# Tuning a Nanobody Against a Bacterial Cyclic Nucleotide-Binding Protein

The target is a cyclic nucleotide-binding domain-containing protein from bacteria.

Target sequence: MLWETLGRWKRSSPELDRIQFLKTVPFFDRLSNRQLKTVSDIMFERNYDTDESIFEEGQPGAALFLILDGKIAIEIFRETSTRLAVLERGAFFGEMALLDDTPRSANARALEPTRTLALYRNDLNGLMDRHARTACQIYRSLASMIGDRLRSTNELVQMKISADTARLE

Starting nanobody sequence: QLQLVESGGGLVQAGGSMRLSCAASGSIIDVLLGWHRQAPGKQRELVAAIKNDKTLYDDSVKGRFTISRDNTKNTVYLQMNSLKVEDTAVYYCARILLGPDTAYDYWGQGTQVTVSS

The predicted pose of the binder on its target:
């Protein structure tokens, strides 16, 4: 609680540098400069040490994270640890927290000192009340990202099914 | 840390061949990579995928396209043979990230392939 309040206070200082970085992130392509400033004002810096957990599979999610610097491993544990991705500057993760209260589907762990910007579900919901068009563009970007991922997954499943049906082995 | 840059596109006559390259900034071992394409006015579609020794292909390119890798050069290739006009598209190389909360990766500029009749 206290560090979240402190983070909100600090986020107002380097506004121009943050805005310039956010412009490079395709997730924000649909936003005007004014809209981007509005979103930037509700994002908070969260920093992690090497090997620190950002979140764990099964925990309630509250925020999506954007990497400013550092590296994050996305991992799942079934029988063994499986590394799904290594993410770096400009990548987003944890996006499902913006949609609902479902538990985290993977672990996120810092591989080195890592700085992030967090966008909290409750703050995005609050944005809907005052800046509905801006919030709509964020949800549209999120839907596009999820749609792309779903399409790629479906294509892989079909390719796998076709390969298995041919039964060359 | 994995940046991917596509190259090798251009103009080719139908029936011709072309090889696309996807240069990675780091190791591609255990990385699921795909070649995607987007024709004008159409949705981007996955045409081939590779992880280590395993490869998968869309039926429309099976037998004509071959995806391969060179781990020492951190490069993935798409060899395209018997090219057709309908293969005309911008081709993108990207990591394929599965499941929710795993990541959002970005599409690069791609490399244009134009097949003339």
């Amino acid at each position: 609680m206290l560090w979240e309040t402190l983070g909100r206070w600090k986020r107002s200082s380097p506004e121009l540098d943050r805005i310039q970085f956010l412009k490079t992130v395709p997730f924000f392509d649909r936003l005007s400069n004014r809209q981007l400033k509005t979103v930037s004002d509700i994002m908070f810096e969260r920093n992690y040490d090497t090997d620190e957990s950002i979140f764990e599979e099964g925990q309630p999610g509250a925020a999506l994270f954007l990497i400013l610097d550092g590296k994050i491993a996305i991992e799942i544990f079934r029988e063994t640890s499986t590394r799904l991705a290594v993410l770096e500057r400009g990548a987003f993760f944890g996006e499902m927290a913006l949609l609902d209260d479902t538990p985290r589907s993977a672990n996120a762990r810092a591989l080195e000192p890592t700085r992030t910007l967090a966008l909290y579900r409750n703050d995005l919901n609050g944005l809907m009340d005052r800046h509905a068009r801006t919030a709509c563009q964020i949800y549209r970007s999120l839907a596009s990202m999820i749609g792309d991922r779903l399409r790629s997954t479906n294509e892989l499943v079909q390719m796998k099914i076709s390969a298995d049906t041919a039964r060359l082995e | 840390q994995l940046q991917l840059v596509e190259s090798g596109g251009g103009l080719v006559q139908a029936g011709g061949s072309m090889r696309l390259s996807c240069a990675a900034s780091g190791s591609i071992i255990d990385v699921l990579l795909g070649w995607h394409r987007q024709a004008p006015g159409k949705q981007r579609e996955l045409v081939a995928a590779i992880k280590n020794d395993k490869t998968l292909y869309d039926d429309s390119v099976k037998g004509r396209f071959t995806i391969s890798r060179d781990n020492t050069k951190n490069t993935v290739y798409l060899q395209m043979n018997s090219l057709k006009v309908e293969d005309t598209a911008v081709y993108y190389c990207a990591r394929i990230l599965l499941g929710p909360d795993t990541a959002y990766d970005y599409w690069g500029q791609g490399t244009q392939v134009t097949v003339s009749s």

All structures here, and all outcomes judged from their interfaces, are computed rather than measured.

## 1. Gly99 to Tyr

What happens when the binder's Gly99, in the CDR3 loop, becomes Tyr? The replacement is predicted to boost binding. The starting nanobody cannot be placed reliably on the target, whereas Tyr99 rests against the target's Ile76 and Leu84. Its ring probably gives the loop a foothold on these hydrophobic strand residues, which glycine cannot offer. This variant becomes the working design.

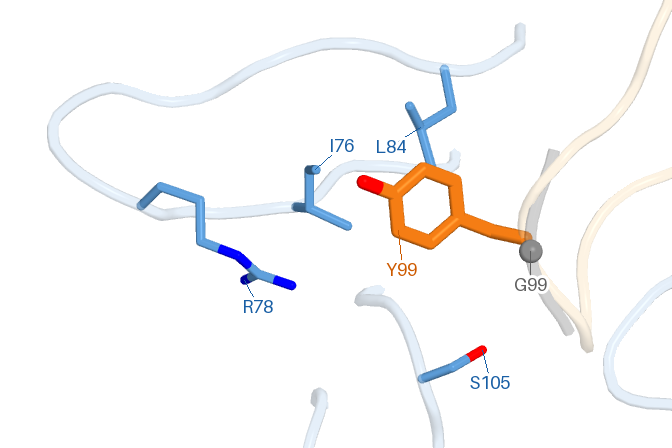
Gly99 to Tyr, with the old residue in gray, the new one in orange, and the target's Ile76, Arg78, Leu84 and Ser105 in blue. Only one of the repeated predictions is pictured each time, with dashes for its possible hydrogen bonds; the discussion ignores those that don't recur across predictions.

## 2. Thr102 to Ser

Does it matter if CDR3's Thr102 gives up a methyl group to become Ser? The change is predicted to be damaging. Thr102 lies against the target's Ile74, and with Ser the binder's placement becomes uncertain. Since both residues have a hydroxyl, the methyl likely supplies a useful nonpolar contact. Thr102 stays.

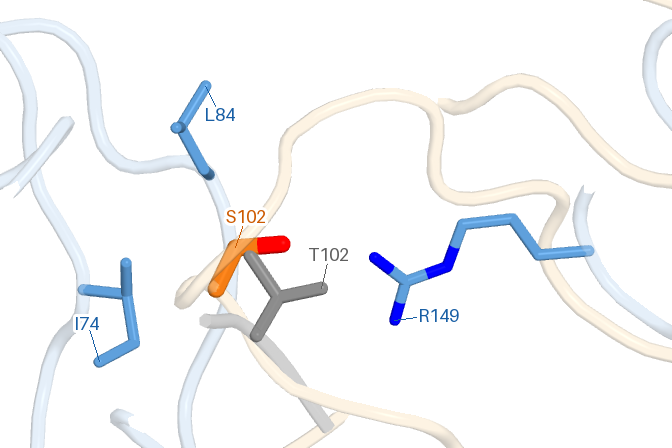
Thr102 to Ser, with the target's Ile74, Leu84 and Arg149.

## 3. Ala103 to Asp

How does the binder fare with Asp in place of Ala103 in CDR3? This is predicted to be strongly deleterious. The alanine methyl touches the target's Leu87, while the Asp variant finds no convincing position. There may be too little room for a larger side chain, and a charge beside leucine could add to the cost. Asp is dropped.

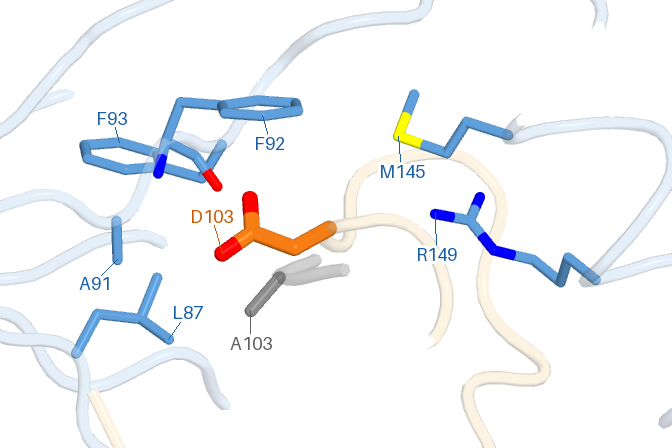
Ala103 to Asp, laid onto the earlier design's pose, with the target's Leu87, Phe92, Phe93 and Arg149.

## 4. Thr102 to Phe

What if the binder's Thr102 grows into Phe? The replacement is predicted to diminish binding. Where Thr meets the target's Ile74, Phe leaves the whole complex poorly defined. Taken with Ser, this suggests that the site prefers threonine's compact, branched shape, and that extra hydrophobic surface is no substitute for fit. The working design is unchanged.

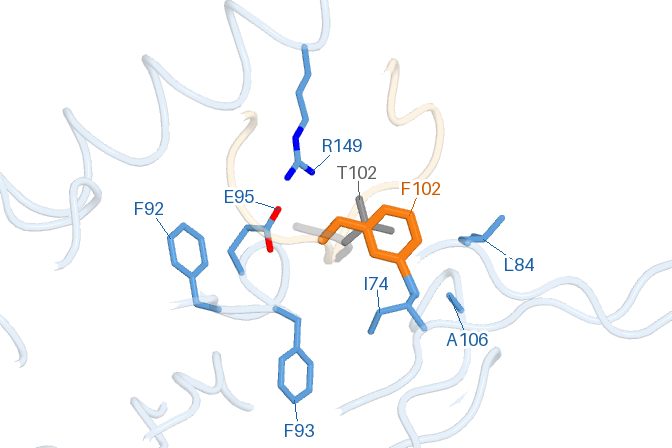
Thr102 to Phe, with the target's Ile74, Leu84, Phe93 and Glu95.

## 5. Ala103 to Gly

What comes of removing a side chain altogether, taking the binder's Ala103 to Gly? This round is predicted to be advantageous, and Gly103 joins Tyr99 in the working design. Contact with the target's Leu87 gives way to hydrogen bonds from the glycine backbone to the target's Glu95 and Arg149.

Nearby, the binder's Arg95 and Asp101 gain hydrogen bonds to the target backbone at Val86 and Ser105, respectively, and its Thr102 reaches the target's Leu84. The binder's Leu56 loses touch with the target's Leu156. Glycine's small size and backbone freedom plausibly let the loop settle closer.

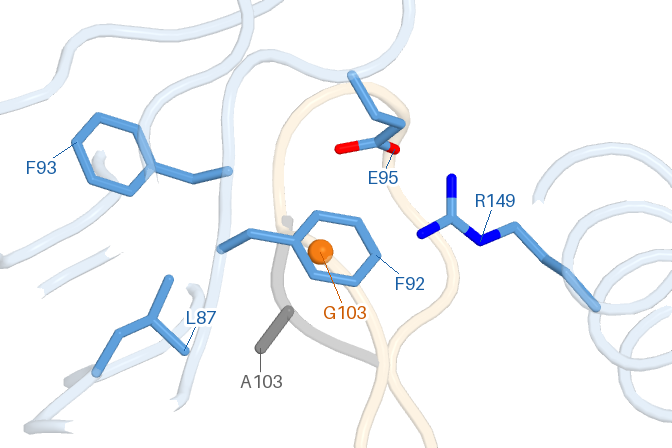
Ala103 to Gly, with the target's Leu87, Glu95 and Arg149.

## 6. Tyr57 to Phe

Does anything change when Tyr57 in CDR2 sheds its hydroxyl and becomes Phe? The effect is predicted to be neutral. Either ring only grazes the target's Met159, so the hydroxyl appears to contribute little at the interface. The working design keeps Tyr57.

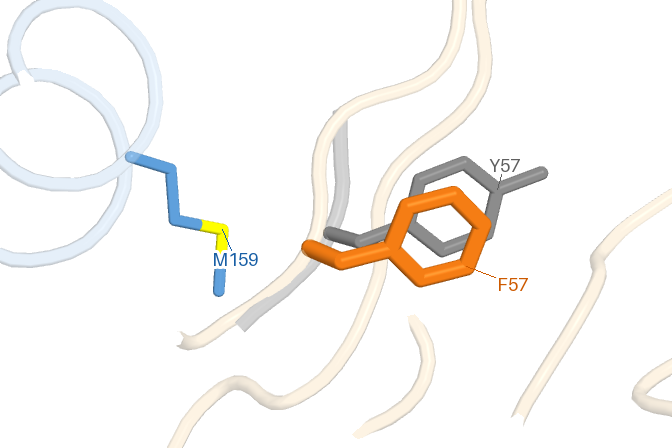
Tyr57 to Phe, with the target's Met159.

## 7. Asp101 to Pro

What does a rigid Pro do in place of CDR3's Asp101? It is predicted to diminish binding sharply. Asp101 forms a salt bridge with the target's Arg104, nestles against its Gly94 and Met96, and hydrogen-bonds to its backbone at Gly94, Glu95, Met96 and Ser105, despite the nearby negative charge of Glu95.

With Pro, the binder docks differently and the new residue merely brushes the target's Asp148. Proline has neither a carboxylate nor a backbone NH, so it probably cannot sustain this network. Asp101 remains.

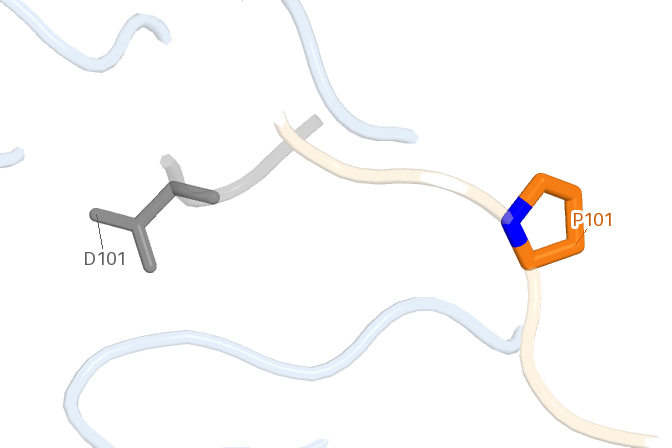
Asp101 to Pro, with the old binder laid onto the new pose and no target residue close enough to draw.

## 8. Tyr104 to Glu

And if CDR3's Tyr104 is exchanged for Glu? The exchange is predicted to be severely damaging. Tyr104 lies against the target's Phe92, Glu95, Met145, Ile146 and Arg149, and the Glu variant has no dependable binding position. Although a carboxylate might pair with that arginine, it is likely a poor cover for a largely nonpolar patch that also holds an acid. Tyr104 is retained.

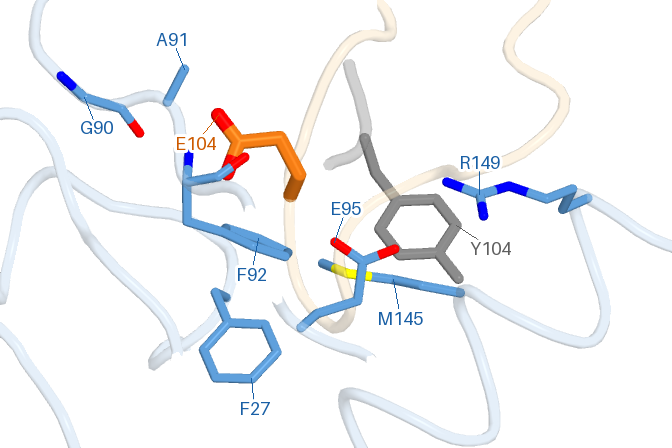
Tyr104 to Glu, laid onto the earlier design's pose, with the target's Phe92, Glu95, Met145 and Arg149.

## 9. Ile29 to Thr

Over in CDR1, what follows from turning Ile29 into the more polar Thr? The replacement is predicted to be tolerated, with no real gain or loss. Neither residue makes lasting contact with the target, which probably explains the indifference. It is not carried forward.

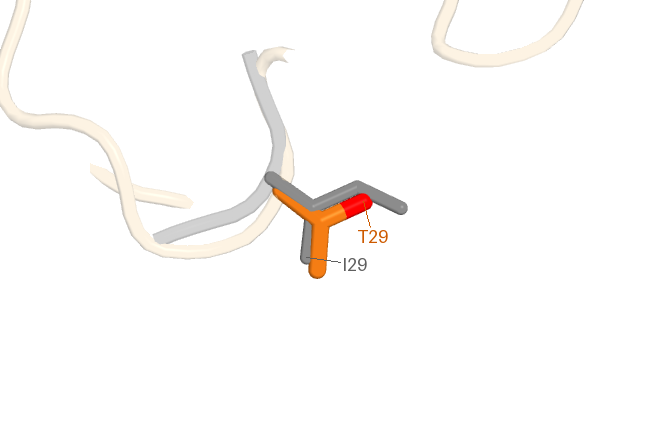
Ile29 to Thr, with no target residue near enough to be shown.

## 10. Asp58 to Leu

How about trading charge for a hydrophobic side chain in CDR2, with Asp58 to Leu? This round is predicted to be neutral. Both residues only skim the target's Met159. Leucine suits methionine chemically, but the contact seems too slight for that to count. Asp58 stays.

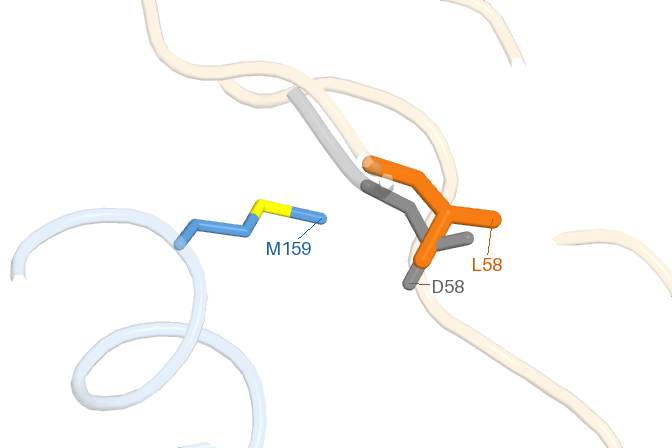
Asp58 to Leu, with the target's Met159.

## 11. Leu98 to Pro

What is the effect of Pro in place of CDR3's Leu98? It is predicted to be beneficial, and Pro98 enters the working design. Leu touches both Thr153 and Leu156 on a target helix, while Pro keeps only Thr153.

Elsewhere, the binder's Arg44 gains a salt bridge to the target's Asp148, and its Tyr106 meets the target's Phe27 and Phe92. In exchange, the binder's Leu97 loses a backbone hydrogen bond to the target's Arg149, and its Tyr99 and Pro100 stop pressing on the target's Ile76 and Ser105, respectively. The local contacts do not explain the gain, but proline may restrain the loop in a shape that suits the wider interface.

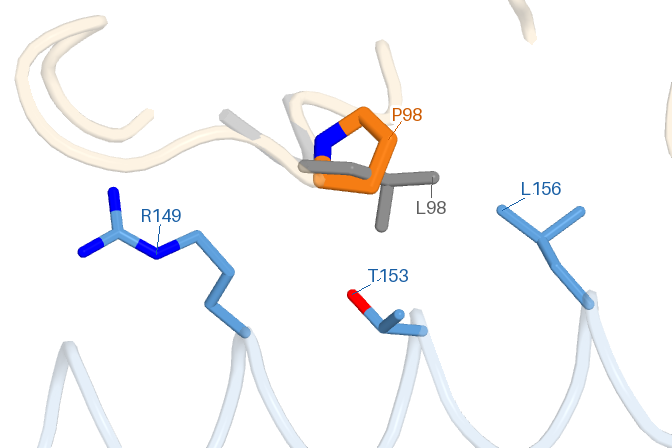
Leu98 to Pro, with the target's Arg149, Thr153 and Leu156.

## 12. Asp101 to Arg

What if a binder charge is reversed, with Asp101 to Arg? The reversal is predicted to be highly deleterious. Asp101 holds the target's Arg104 and its backbone from Gly94 to Met96, whereas the Arg variant cannot be docked with confidence. A long, positive side chain would likely crowd that backbone and repel Arg104. As with Pro, the short acid seems to be missed, and Asp101 is kept.

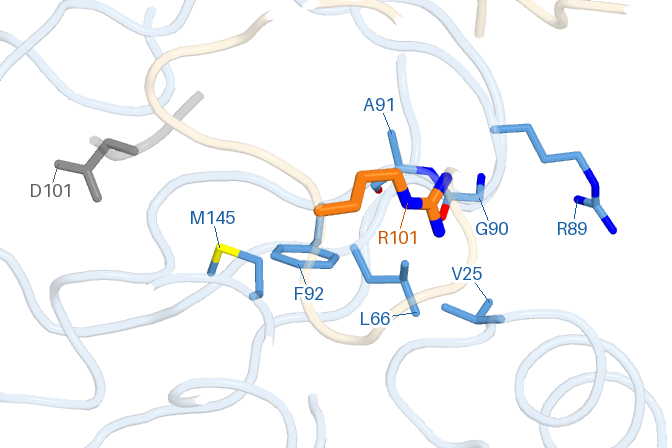
Asp101 to Arg, laid onto the earlier design's pose, with the target's Arg89, Gly90, Ala91 and Phe92.

## 13. Leu97 to Val

Does shortening CDR3's Leu97 to Val make a difference? It is predicted to diminish binding. Leu makes only glancing contact with the target's Leu84, Ala85 and Arg149, and Val keeps all but Ala85.

The larger changes lie elsewhere. The binder's Tyr99 regains the target's Ile76 but loses its backbone hydrogen bond to the target's Arg149, and the binder's Tyr106 leaves the target's Phe27 and Phe92. Valine branches close to the backbone and may nudge the loop out of shape. Leu97 stays.

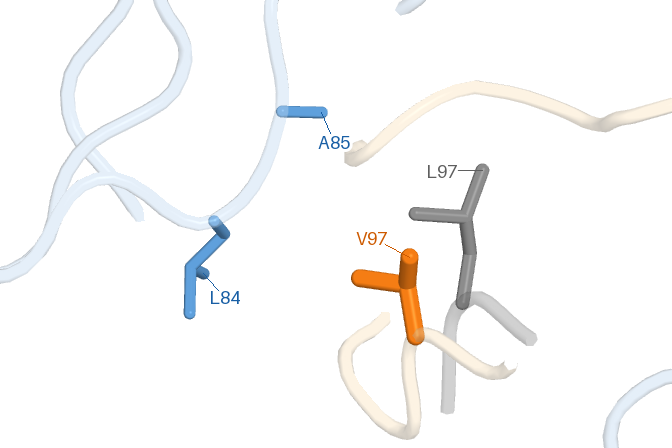
Leu97 to Val, with the target's Leu84 and Ala85.

## 14. Pro100 to Gln

How does CDR3 respond when Pro100 becomes the flexible, polar Gln? The replacement is predicted to be damaging. Both residues contact the target's Met96, but only Pro makes a backbone hydrogen bond to its Ser105. The binder's Tyr106 also parts from the target's Phe27 and Phe92, and its Trp107 no longer rests on the target's Asp148. Proline's rigidity probably helps position these residues, and it remains in the working design.

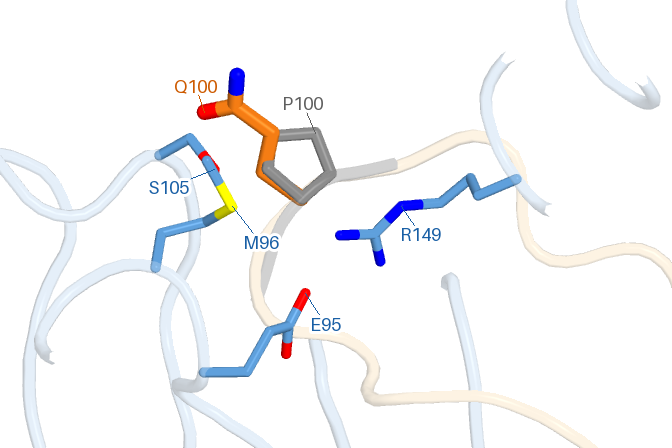
Pro100 to Gln, with the target's Glu95, Met96, Ser105 and Arg149.

## 15. Gly103 to Tyr

What does an aromatic ring bring when the binder's Gly103 becomes Tyr? This is predicted to diminish binding greatly. The glycine backbone hydrogen-bonds to the target's Glu95, while Tyr yields no trustworthy arrangement of the complex. The loop presumably runs too close to the target here to admit a ring. Tyr is set aside.

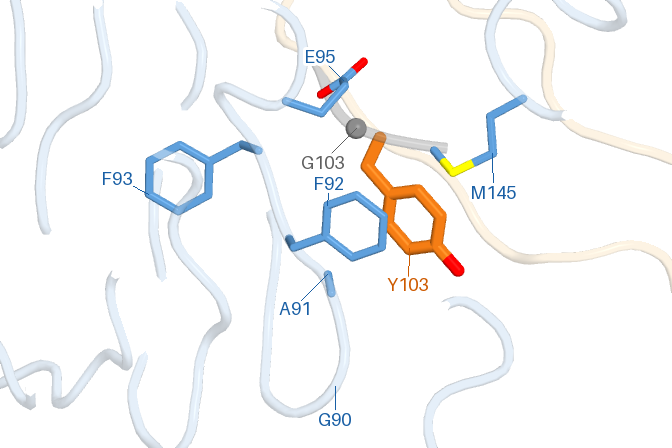
Gly103 to Tyr, with the target's Phe92, Phe93, Glu95 and Met145.

## 16. Gly103 to Ser

What about the much smaller Ser in place of the binder's Gly103? It too is predicted to be strongly deleterious. The pose in which glycine bonds to the target's Glu95 gives way to an uncertain one. With Ala, Asp, Tyr and Ser all falling short of Gly, this position appears to need minimal bulk, or a backbone shape that glycine adopts most easily. Gly103 stays.

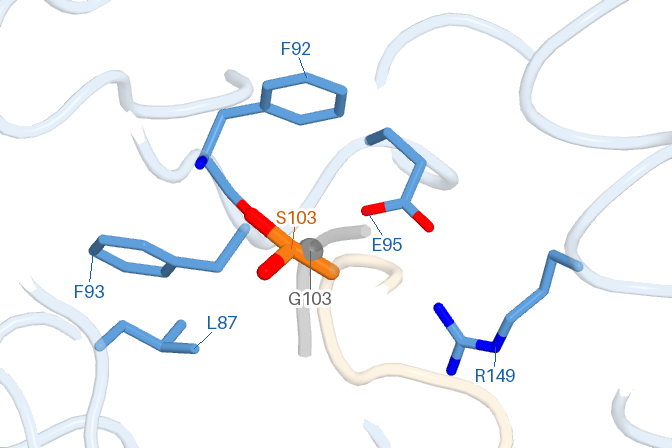
Gly103 to Ser, with the target's Leu87, Phe92, Phe93 and Glu95.

## 17. Tyr104 to Ile

What happens if the binder's Tyr104 becomes the aliphatic Ile? The change is predicted to be damaging. In the working design, Tyr104 lies against the target's Met145 and Asp148 and hydrogen-bonds to the latter. Ile instead contacts the target's Phe92, Glu95 and Met145.

The binder's Tyr106 picks up the target's Met145, but its Gly103 loses the bond to the target's Glu95, and its Trp107 loses packing against the target's Asp148. Ile costs less than Glu did in an earlier design, suggesting that nonpolar bulk does part of tyrosine's job. Tyr104 is kept.

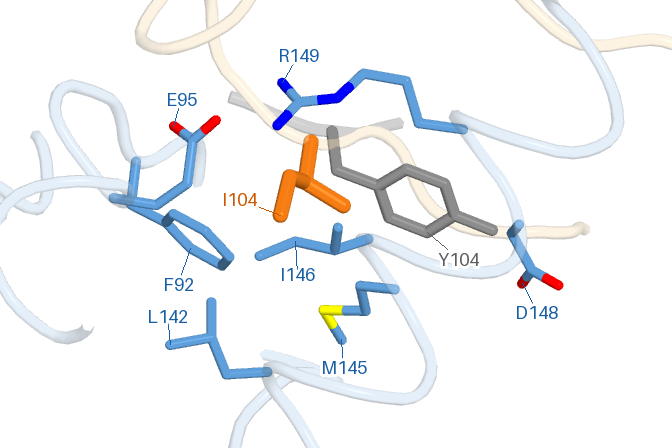
Tyr104 to Ile, with the target's Phe92, Glu95, Met145 and Asp148.

## What this target wants from a binder

The best design combines Gly99 to Tyr, Ala103 to Gly and Leu98 to Pro. Together they are predicted to boost binding greatly over the start, with moderate confidence in the modelled interface.

Final nanobody sequence: QLQLVESGGGLVQAGGSMRLSCAASGSIIDVLLGWHRQAPGKQRELVAAIKNDKTLYDDSVKGRFTISRDNTKNTVYLQMNSLKVEDTAVYYCARILPYPDTGYDYWGQGTQVTVSS

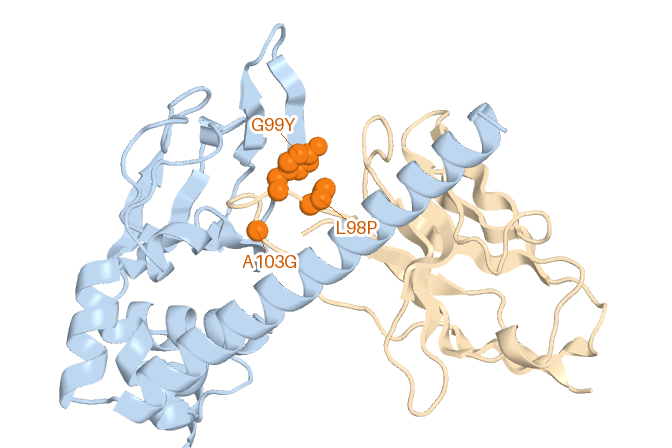
The whole final complex, with the target in pale blue, the binder in pale orange and the side chains that differ from the start as orange spheres.

The predictions favor an interface carried by CDR3. At its center they prefer a short acid, Asp101, facing the target's Arg104 and its backbone from Gly94 to Met96. Next come a compact Thr102 against the target's Ile74 and Leu84, and glycine at binder position 103. Aromatic binder residues flank this stretch: Tyr99 on the target's Leu84, Tyr104 on its Met145 and Asp148, and Tyr106 on its Pro26, Phe27 and Phe92. The binder's Leu97, Pro98 and Pro100 are also preferred, probably for shaping the loop.

Framework contacts, untested by replacement, include the binder's Arg44 and Trp107 at the target's Asp148, and its Leu46 along the target's Glu155, Leu156 and Met159. The replacements tried at binder positions 29, 57 and 58 make little predicted difference.

Above all, the predictions disfavor a side chain at binder position 103, Pro or Arg at 101, and an acid at 104. Less severely, they disfavor shrinking or enlarging Thr102, shortening Leu97, loosening Pro100, and trading the ring of Tyr104 for an aliphatic chain.